# Designing a minibinder for a DinB-like domain-containing protein

The target is a DinB-like domain-containing protein from Bacteroidota.

Target sequence: MKKVAKENLIQLSGMLQLISKEQYTQNSEILSGSSVGQHIRHILEFYLLLVSGSFSGIISYDKRQRDKQIEENPLIALETIDRLLKGIDTLDLGQTVKFEGDFTTDGSHDNFTASSVGRELAYCIEHSIHHQAIIKAGLIGLGLSALTDEDFGVAYSTIRYRKNQCAQ

Starting binder sequence: SREEKLRILLQVADQQFPGPDKDFVHRQIREIVAAGGRPPPRLADIIDDETRSFLEVVVEILQGFR

Structure prediction before any mutation:
């Protein structure tokens, strides 16, 4: 699972090395005015909260910082990924954690659910794939489809299906 | 435009679903676009996680969430 998460982050880095700051922050009509940068920030902040929450024992994706530097600067996003690659190596996937759910609307902290670092890492990977598909649609709408390959935002089970078609 | 969104969504779907489910996925996308982004009534009943997740992306793009 750590290998899958790191490959996912490396795939993001490949696109980020090619995109300009102007392209990264450009508002997309297809994405209802959001930018590629906003979706990248969403992906990376979930991973950041997982890594920090593994140290504290509590994971809450509602407490993300909404860091505009990550959203506005692809070089900052690349630096963030470099930190995440190291942070993921430190994870103990069997470690139990408390997950703070979305049902806390008034600041109540009674909505903790037992989880594990490994379960939350799997969630971060699925969350990334979801937003990568959105990013891909936005890049096509901006005329920038060359910045990604066909596997960008594709679930690993679909990639295995493509490789195994002749083996059936 | 709605037509442009449809073309782009079908293009992304072809990259995501190269197997036998392609016609089903295309039909669902056309129905969601025709309904103005309304999710299909049986979206949660789709057993294939990847198909369900992508159709949720289609709904999100068309409804303008986030």
């Amino acid at each position: 699972m750590k290998k899958v998460a790191k490959e996912n982050l490396i795939q993001l880095s490949g696109m980020l090395q090619l995109i300009s700051k102007e392209q990264y922050t450009q508002n997309s009509e297809i994405l209802s005015g959001s930018s590629v940068g906003q979706h990248i920030r969403h992906i990376l902040e979930f991973y950041l909260l997982l890594v920090s929450g593994s140290f504290s024992g509590i994971i809450s994706y509602d407490k993300r910082q909404r860091d505009k530097q990550i959203e506005e600067n692809p070089l900052i996003a690349l630096e963030t990924i470099d930190r995440l690659l190291k942070g993921i190596d430190t994870l103990d996937l069997g470690q139990t954690v408390k997950f703070e759910g979305d049902f806390t609307t008034d600041g109540s902290h009674d909505n903790f659910t037992a989880s594990s670092v490994g379960r939350e890492l799997a969630y971060c990977i699925e969350h990334s794939i979801h937003h990568q598909a959105i990013i891909k649609a936005g890049l096509i709408g901006l005329g920038l489809s060359a910045l990604t390959d066909e596997d960008f935002g594709v679930a690993y089970s679909t990639i295995r299906y493509r490789k195994n078609q002749c083996a059936q | 435009s709605r037509e442009e969104k449809l073309r782009i969504l079908l293009q992304v779907a072809d990259q995501q679903f190269p197997g036998p489910d392609k016609d089903f996925v295309h039909r669902q996308i056309r129905e969601i676009v025709a309904a103005g982004g309304r999710p299909p009534p049986r979206l949660a009943d789709i057993i294939d996680d990847e198909t369900r997740s992508f159709l949720e992306v289609v709904v999100e793009i068309l409804q303008g969430f986030r």

None of these binders has been made or tested, so every structure and binding effect here is a prediction.

## 1. Binder positions 8 and 57

Problem: The baseline, meaning the best design so far, is the starting binder. Its Ile8, in helix 1, packs against target Ile30, Ala137 and Ile140, and its Val57, in helix 3, against target His130, Ala133 and Ile134. True or false: Ile8→Trp with Val57→Arg strengthens predicted binding.

Solution: False; predicted binding gets far weaker, and the baseline stays. The mutant has no reliable bound structure. A bulky ring and a long charged side chain probably fit these largely nonpolar patches poorly, though either could be responsible.

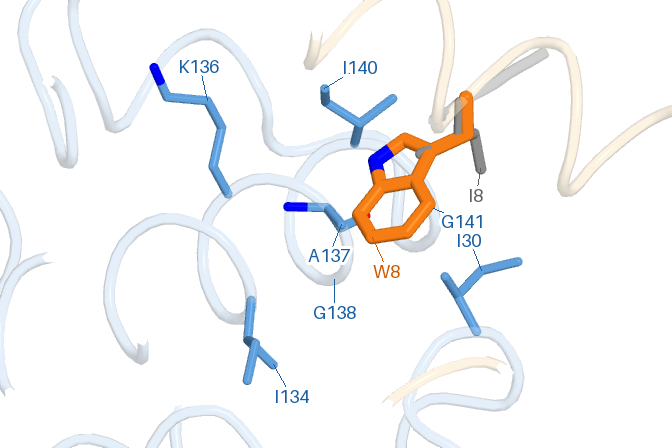
Ile8→Trp overlaid on the baseline pose near Ile30, Ala137 and Ile140, with the old side chain gray, the new one orange and target residues blue. Only one of the repeated predictions is pictured each time, with dashes for its possible hydrogen bonds; a bond that most other predictions lack is treated as absent in the text.

## 2. Binder positions 1 and 16

Problem: Binder Ser1 only grazes target Glu29. Gln16, in helix 1, hydrogen-bonds to the backbone of target Gly153 and rests on Val154. Are Ser1→Ala and Gln16→Asn together predicted to be beneficial, detrimental or neutral?

Solution: Neutral, so neither is kept. Ala1 remains peripheral, and the shorter Asn16 loses the hydrogen bond. Binder Glu4 also leaves the like-charged target Glu29, which may offset that loss.

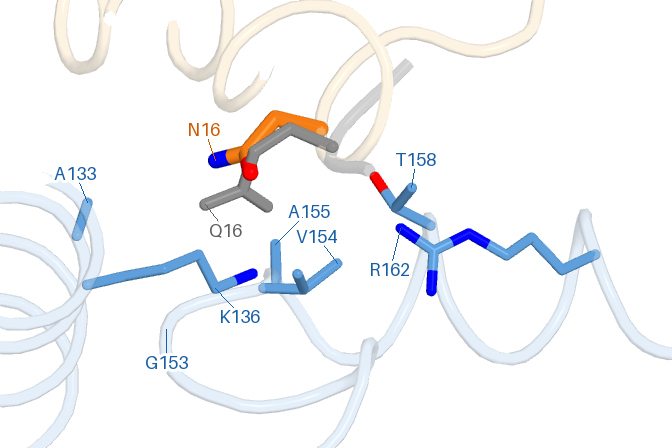
Gln16→Asn beside target Lys136, Gly153 and Val154.

## 3. Binder positions 8 and 61

Problem: Binder Ile8 and Ile61 (helix 3) both touch target Ile30, and Ile61 also meets Ile134. In what direction, if any, would Ile8→Ala with Ile61→Tyr move predicted binding?

Solution: Downward, and both are dropped. No dependable pose emerges. Alanine may leave a gap, or tyrosine may crowd its neighbors.

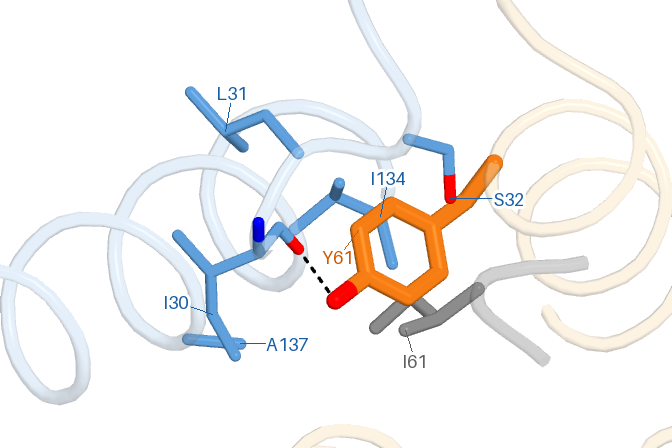
Ile61→Tyr near target Ile30, Leu31 and Ile134.

## 4. Binder positions 11 and 57

Problem: Binder Gln11, in helix 1, lies against target Ile140, and Val57 against His130, Ala133 and Ile134. Does the Gln11→Glu, Val57→Ile mutant retain less predicted affinity than the baseline?

Solution: No, it retains about the same, and the baseline stands. Both residues keep their partners, and binder Gln15 gains packing on target Lys136. Glutamate has glutamine's shape and isoleucine is branched like valine, which probably preserves the fit.

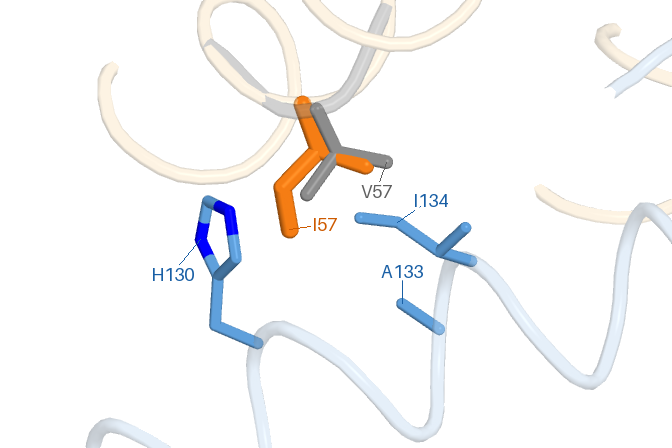
Val57→Ile against target His130, Ala133 and Ile134.

## 5. Binder positions 11 and 18

Problem: Binder Gln11 touches target Ile140, while Pro18, in a loop, just brushes target Thr158 and Arg162. True or false: Gln11→Arg with Pro18→Asp strengthens predicted binding.

Solution: True, predicted binding improves greatly, and this mutant becomes the baseline. Arg11 keeps the Ile140 contact and reaches far enough to hydrogen-bond to target Ser145. Asp18 forms a salt bridge with target Arg162. Binder Gln16 and Ser53 also gain hydrogen bonds, to target Lys136 and His130 respectively. The added polar pairings plausibly explain the gain, but the credit cannot be divided between the changes.

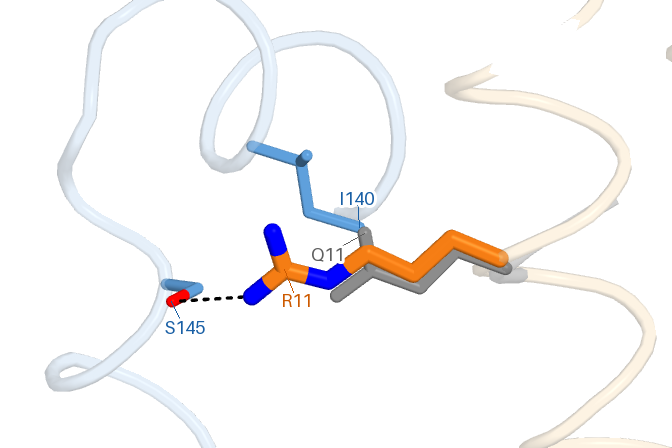
Gln11→Arg beside target Ile140 and Ser145.

## 6. Binder positions 11 and 17

Problem: Binder Arg11 contacts target Ile140 and Ser145, and the loop residue Phe17 hardly reaches target Arg162. Which label fits the prediction for Arg11→Trp with Phe17→Trp: beneficial, detrimental or neutral?

Solution: Strongly detrimental, so both are discarded. The mutant cannot be placed on the target with confidence. One or both large rings may be hard to accommodate.

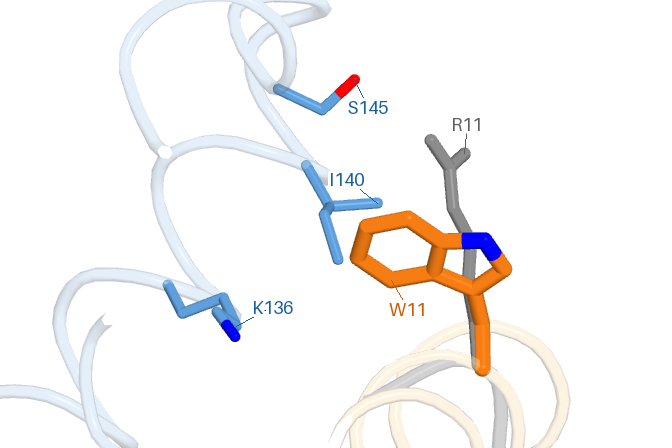
Arg11→Trp overlaid on the baseline pose near target Lys136, Ile140 and Ser145.

## 7. Binder position 64

Problem: Binder Gly64, in the loop after helix 3, makes glancing contact with target Ser32. Which way, if at all, would Gly64→Val move predicted binding?

Solution: Downward, so glycine stays. Val64 still only skims Ser32, but neighboring binder Phe65 loses its packing on target Leu31 and Ile134. Glycine may allow a backbone bend that puts this ring in place.

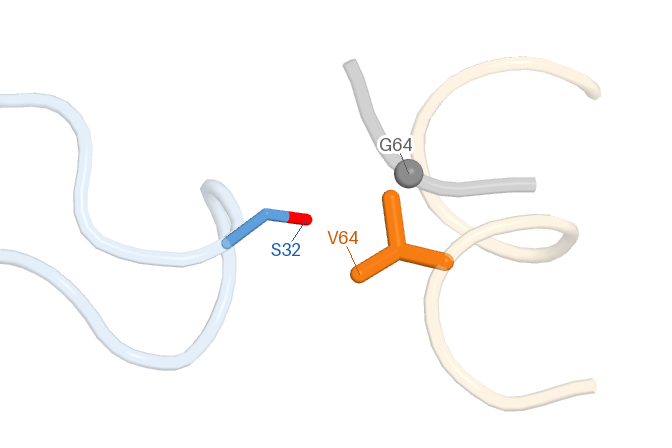
Gly64→Val near target Ser32.

## 8. Binder position 49

Problem: Binder Asp49, in helix 3, has no lasting contact with the target. Does the Asp49→Arg mutant retain less predicted affinity than the baseline?

Solution: No, it holds more and becomes the baseline. Arg49 forms a salt bridge with target Glu126. A long, positive side chain can pair with an acid that aspartate would repel, the likely source of this gain.

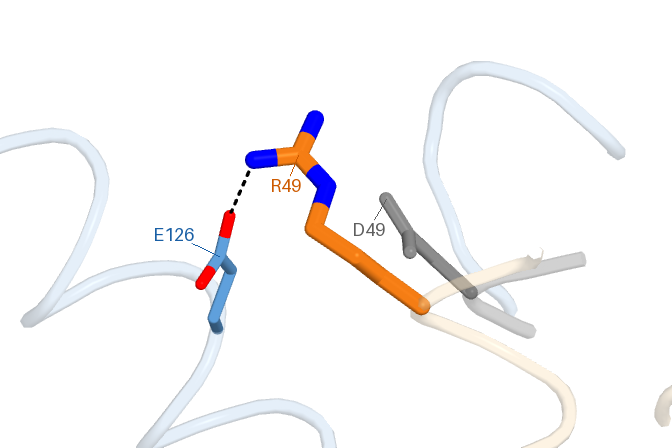
Asp49→Arg beside target Glu126.

## 9. Binder positions 64 and 65

Problem: In the binder's terminal loop, Gly64 grazes target Ser32, and Phe65 nestles against target Leu31, His39 and Ile134. True or false: Gly64→Gln with Phe65→Met strengthens predicted binding.

Solution: False; predicted binding gets weaker, and neither is kept. Gln64 adds no real contact, and Met65 has no stable hold on the target. As in mutant 7, the packing at position 65 disappears, here perhaps through losing the ring, the glycine or both.

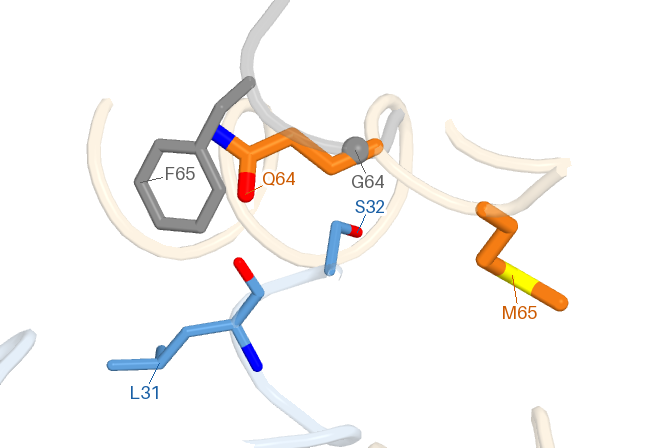
Gly64→Gln and Phe65→Met near target Leu31 and Ser32, with the old binder overlaid on the new pose.

## 10. Binder positions 11 and 53

Problem: Binder Arg11 packs on target Ile140 and hydrogen-bonds to Ser145. Ser53, in helix 3, hydrogen-bonds to target His130 through both side chain and backbone. Is Arg11→Leu with Ser53→Asp predicted to be beneficial, detrimental or neutral?

Solution: Neutral, leaving the baseline as it is. Leu11 keeps Ile140 but gives up Ser145, while Asp53 both hydrogen-bonds to His130 and packs against it. Either the Ser145 bond matters little or the new side chains compensate.

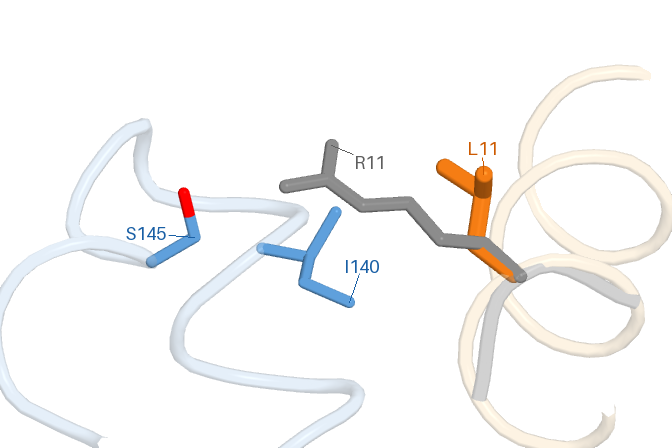
Arg11→Leu beside target Ile140 and Ser145.

## 11. Binder positions 50 and 62

Problem: In binder helix 3, Glu50 rests on target Ala155, and Leu62 has no consistent target partner. In what direction, if any, would Glu50→Pro with Leu62→Met move predicted binding?

Solution: Upward, and both join the baseline. Pro50 still rests on Ala155, Met62 stays off the target, and binder Arg49 now lies near the like-charged target Arg119. These contacts do not explain the gain. Proline might stiffen the backbone helpfully, but neither change is tried alone.

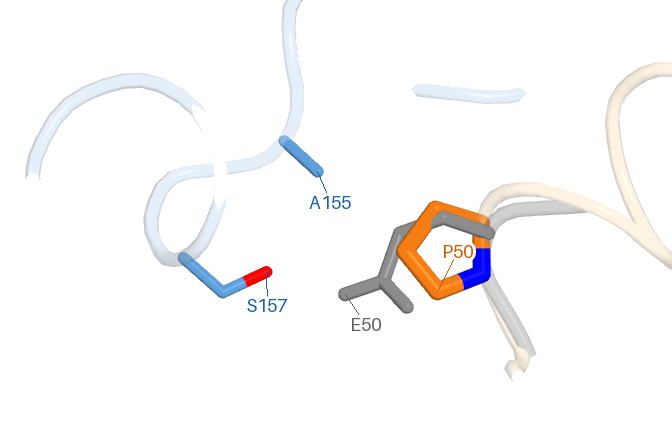
Glu50→Pro near target Ala155 and Ser157.

## 12. Binder positions 8 and 18

Problem: Binder Ile8 spans target Ile30, Ala137 and Ile140, and Asp18 packs and pairs with target Arg162. Does the Ile8→Leu, Asp18→Gly mutant retain less predicted affinity than the baseline?

Solution: Yes, far less, and it is set aside. Leu8 misses Ile140, and Gly18 lets go of Arg162. Binder Glu4, Arg11 and Val12 also lose contacts with target Ile30, Ser145 and Lys136, respectively. Altered branching and a missing salt bridge may both loosen helix 1.

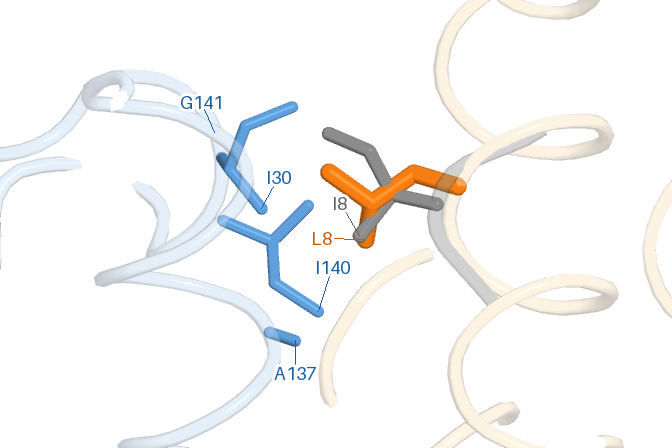
Ile8→Leu among target Ile30, Ala137 and Ile140.

## 13. Binder positions 12 and 16

Problem: In helix 1, binder Val12 sits against target Lys136 and Ala137. Gln16 hydrogen-bonds to target Lys136 and the Gly153 backbone, and touches Val154. True or false: Val12→Glu with Gln16→Thr strengthens predicted binding.

Solution: False; predicted binding gets far weaker, and the baseline stays. No trustworthy pose is found. Since shortening Gln16 is tolerated in mutant 2, burying a charge at position 12 is a reasonable suspect, though threonine's branching could also hurt.

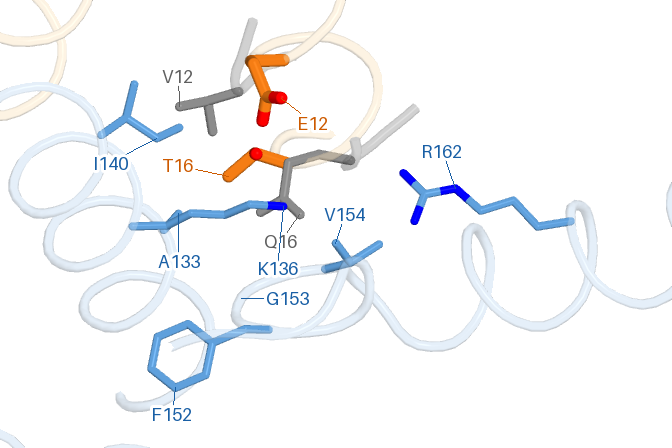
Val12→Glu and Gln16→Thr near target Lys136, Gly153 and Val154.

## 14. Binder position 61

Problem: In the current baseline, binder Ile61 packs against target Leu31. How would you label the predicted effect of Ile61→Leu: beneficial, detrimental or neutral?

Solution: Detrimental, so isoleucine stays. Leu61 touches the same residue, so the contacts offer no explanation. The two side chains are equal in size, which suggests that the branching matters.

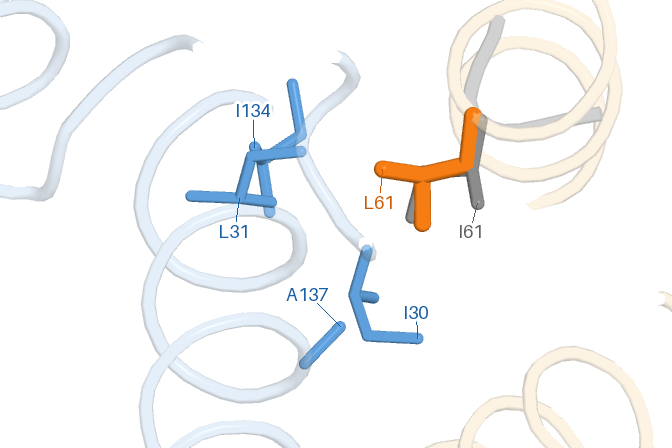
Ile61→Leu near target Ile30, Leu31 and Ile134.

## 15. Binder position 60

Problem: Binder Glu60, in helix 3, hydrogen-bonds to target His130. Would Glu60→Thr move predicted binding up, down or not at all?

Solution: Down, and the change is dropped. Thr60 has no steady partner on the target. The missing bond need not be the cause, because threonine also branches close to the backbone and tends to suit helices less well than glutamate.

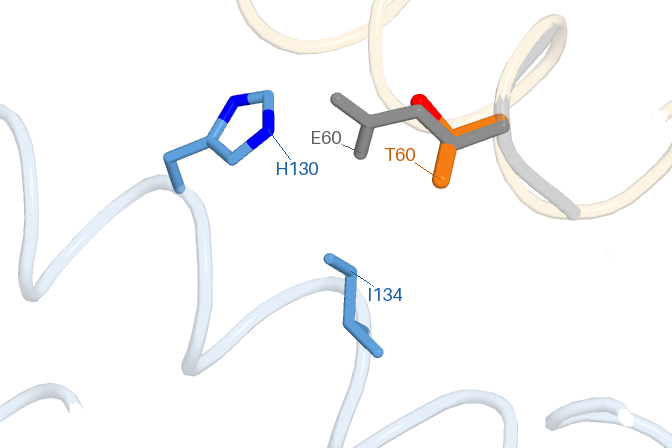
Glu60→Thr near target His130 and Ile134.

## 16. Binder positions 15 and 57

Problem: Binder Gln15, in helix 1, hydrogen-bonds to target Lys136, packs on it and Glu150, and makes a backbone hydrogen bond with Arg162. Val57 meets target His130, Ala133 and Ile134. Does the Gln15→Glu, Val57→Leu mutant retain less predicted affinity than the baseline?

Solution: Yes, much less, so neither is kept. The binder shifts on the target. Glu15 gains a salt bridge to Lys136 and backbone hydrogen bonds with target Ala155 and Thr158, while Leu57 trades Ala133 for His131. Binder Arg11 loses target Ser145, and Gln16 loses Lys136 and Val154. The new contacts apparently fail to make up for the displaced ones, and either change could drive the shift.

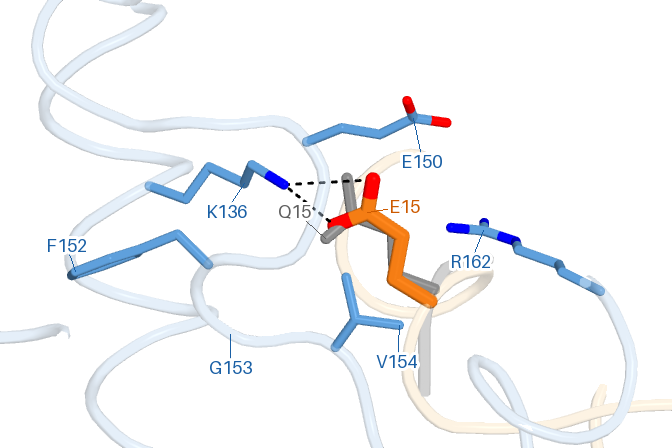
Gln15→Glu near target Lys136, Glu150 and Arg162, with the old binder overlaid on the new pose.

## 17. Binder position 11

Problem: Binder Arg11 lies on target Ile140 and hydrogen-bonds to Ser145. True or false: Arg11→Tyr strengthens predicted binding.

Solution: False; predicted binding gets far weaker, and arginine stays. Tyr11 keeps only Ile140. Binder Gln16 also loses its bond to target Lys136, and Phe65 comes off Leu31 and Ile134. Mutant 10 lacks the Ser145 bond at no net cost, so the likelier problem is a rigid ring disturbing the wider fit, consistent with the tryptophan in mutant 6.

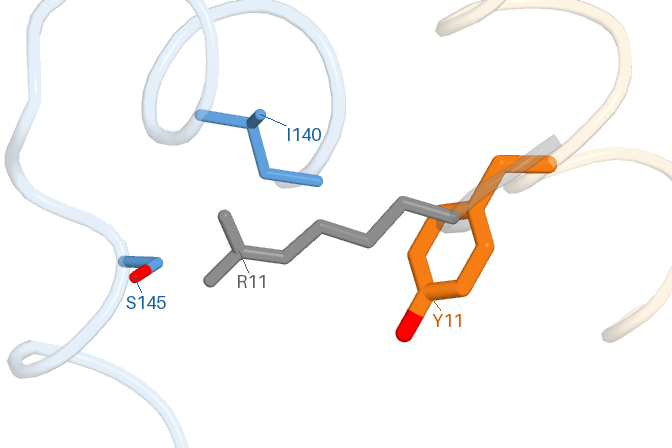
Arg11→Tyr beside target Ile140 and Ser145.

## 18. Binder position 60

Problem: Binder Glu60 offers its carboxylate to target His130. Is Glu60→Ala predicted to be beneficial, detrimental or neutral?

Solution: Neutral, and the baseline keeps glutamate. Ala60 makes no lasting target contact, so the hydrogen bond seems dispensable. Alanine favors helices, which may explain why it is tolerated where threonine is not.

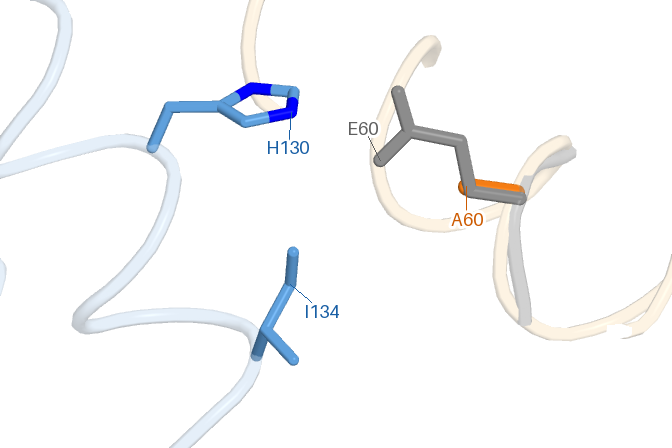
Glu60→Ala near target His130 and Ile134.

## 19. Binder positions 18 and 60

Problem: Binder Asp18 forms a salt bridge with target Arg162, and Glu60 a hydrogen bond with His130. In what direction, if any, would Asp18→Ala with Glu60→Asp move predicted binding?

Solution: Downward, and both are left behind. Asp60 keeps its bond, but Ala18 loses Arg162, and binder Gln16 no longer bonds to target Lys136. As in mutant 12, the missing salt bridge is a likely cause, though aspartate may also weaken helix 3.

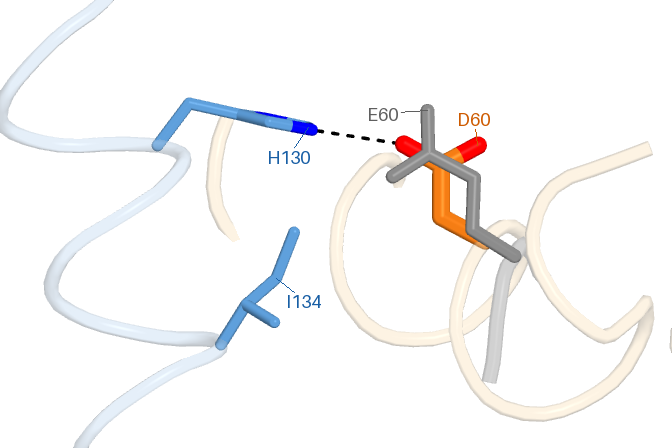
Glu60→Asp near target His130 and Ile134.

## What the predictions favor

The best design is mutant 11, which carries Gln11→Arg, Pro18→Asp, Asp49→Arg, Glu50→Pro and Leu62→Met. Its interface is modelled with confidence, and its predicted binding is far better than the starting binder's.

Final binder sequence: SREEKLRILLRVADQQFDGPDKDFVHRQIREIVAAGGRPPPRLADIIDRPTRSFLEVVVEIMQGFR

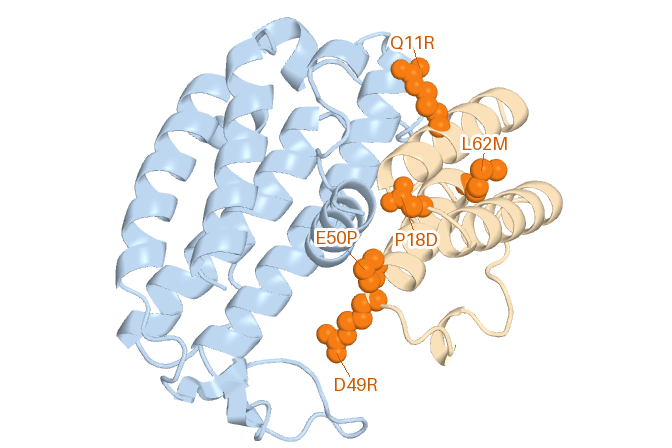
The whole final complex, with the target pale blue, the binder pale orange and side chains that differ from the start as orange spheres.

The predictions favor a close-fitting nonpolar center. Binder Ile8 and Val12 cover the target surface around Ile30, Ala137 and Ile140, while Val57, Ile61 and Phe65 cover Leu31, Ala133 and Ile134. Branched aliphatic side chains suit positions 8, 12, 57 and 61, and even leucine falls short at 61. The ring of Phe65 appears to need Gly64 beside it.

Around that center, they favor complementary charges and hydrogen bonds: binder Arg49 for target Glu126, Asp18 for Arg162, Gln15 and Gln16 for Lys136, and serine or perhaps aspartate at 53 for His130. Position 11 suits a nonaromatic side chain that can lie on target Ile140, such as arginine. Position 60 seems to need a helix-friendly residue more than a hydrogen bond. Pro50 and Met62 are favored as a pair, for unclear reasons.

The predictions argue against aromatic rings at 11, threonine at 60 and replacing Gly64. On the weaker evidence of paired changes, they also argue against removing the acid at 18 and putting bulky rings or charges into the nonpolar center.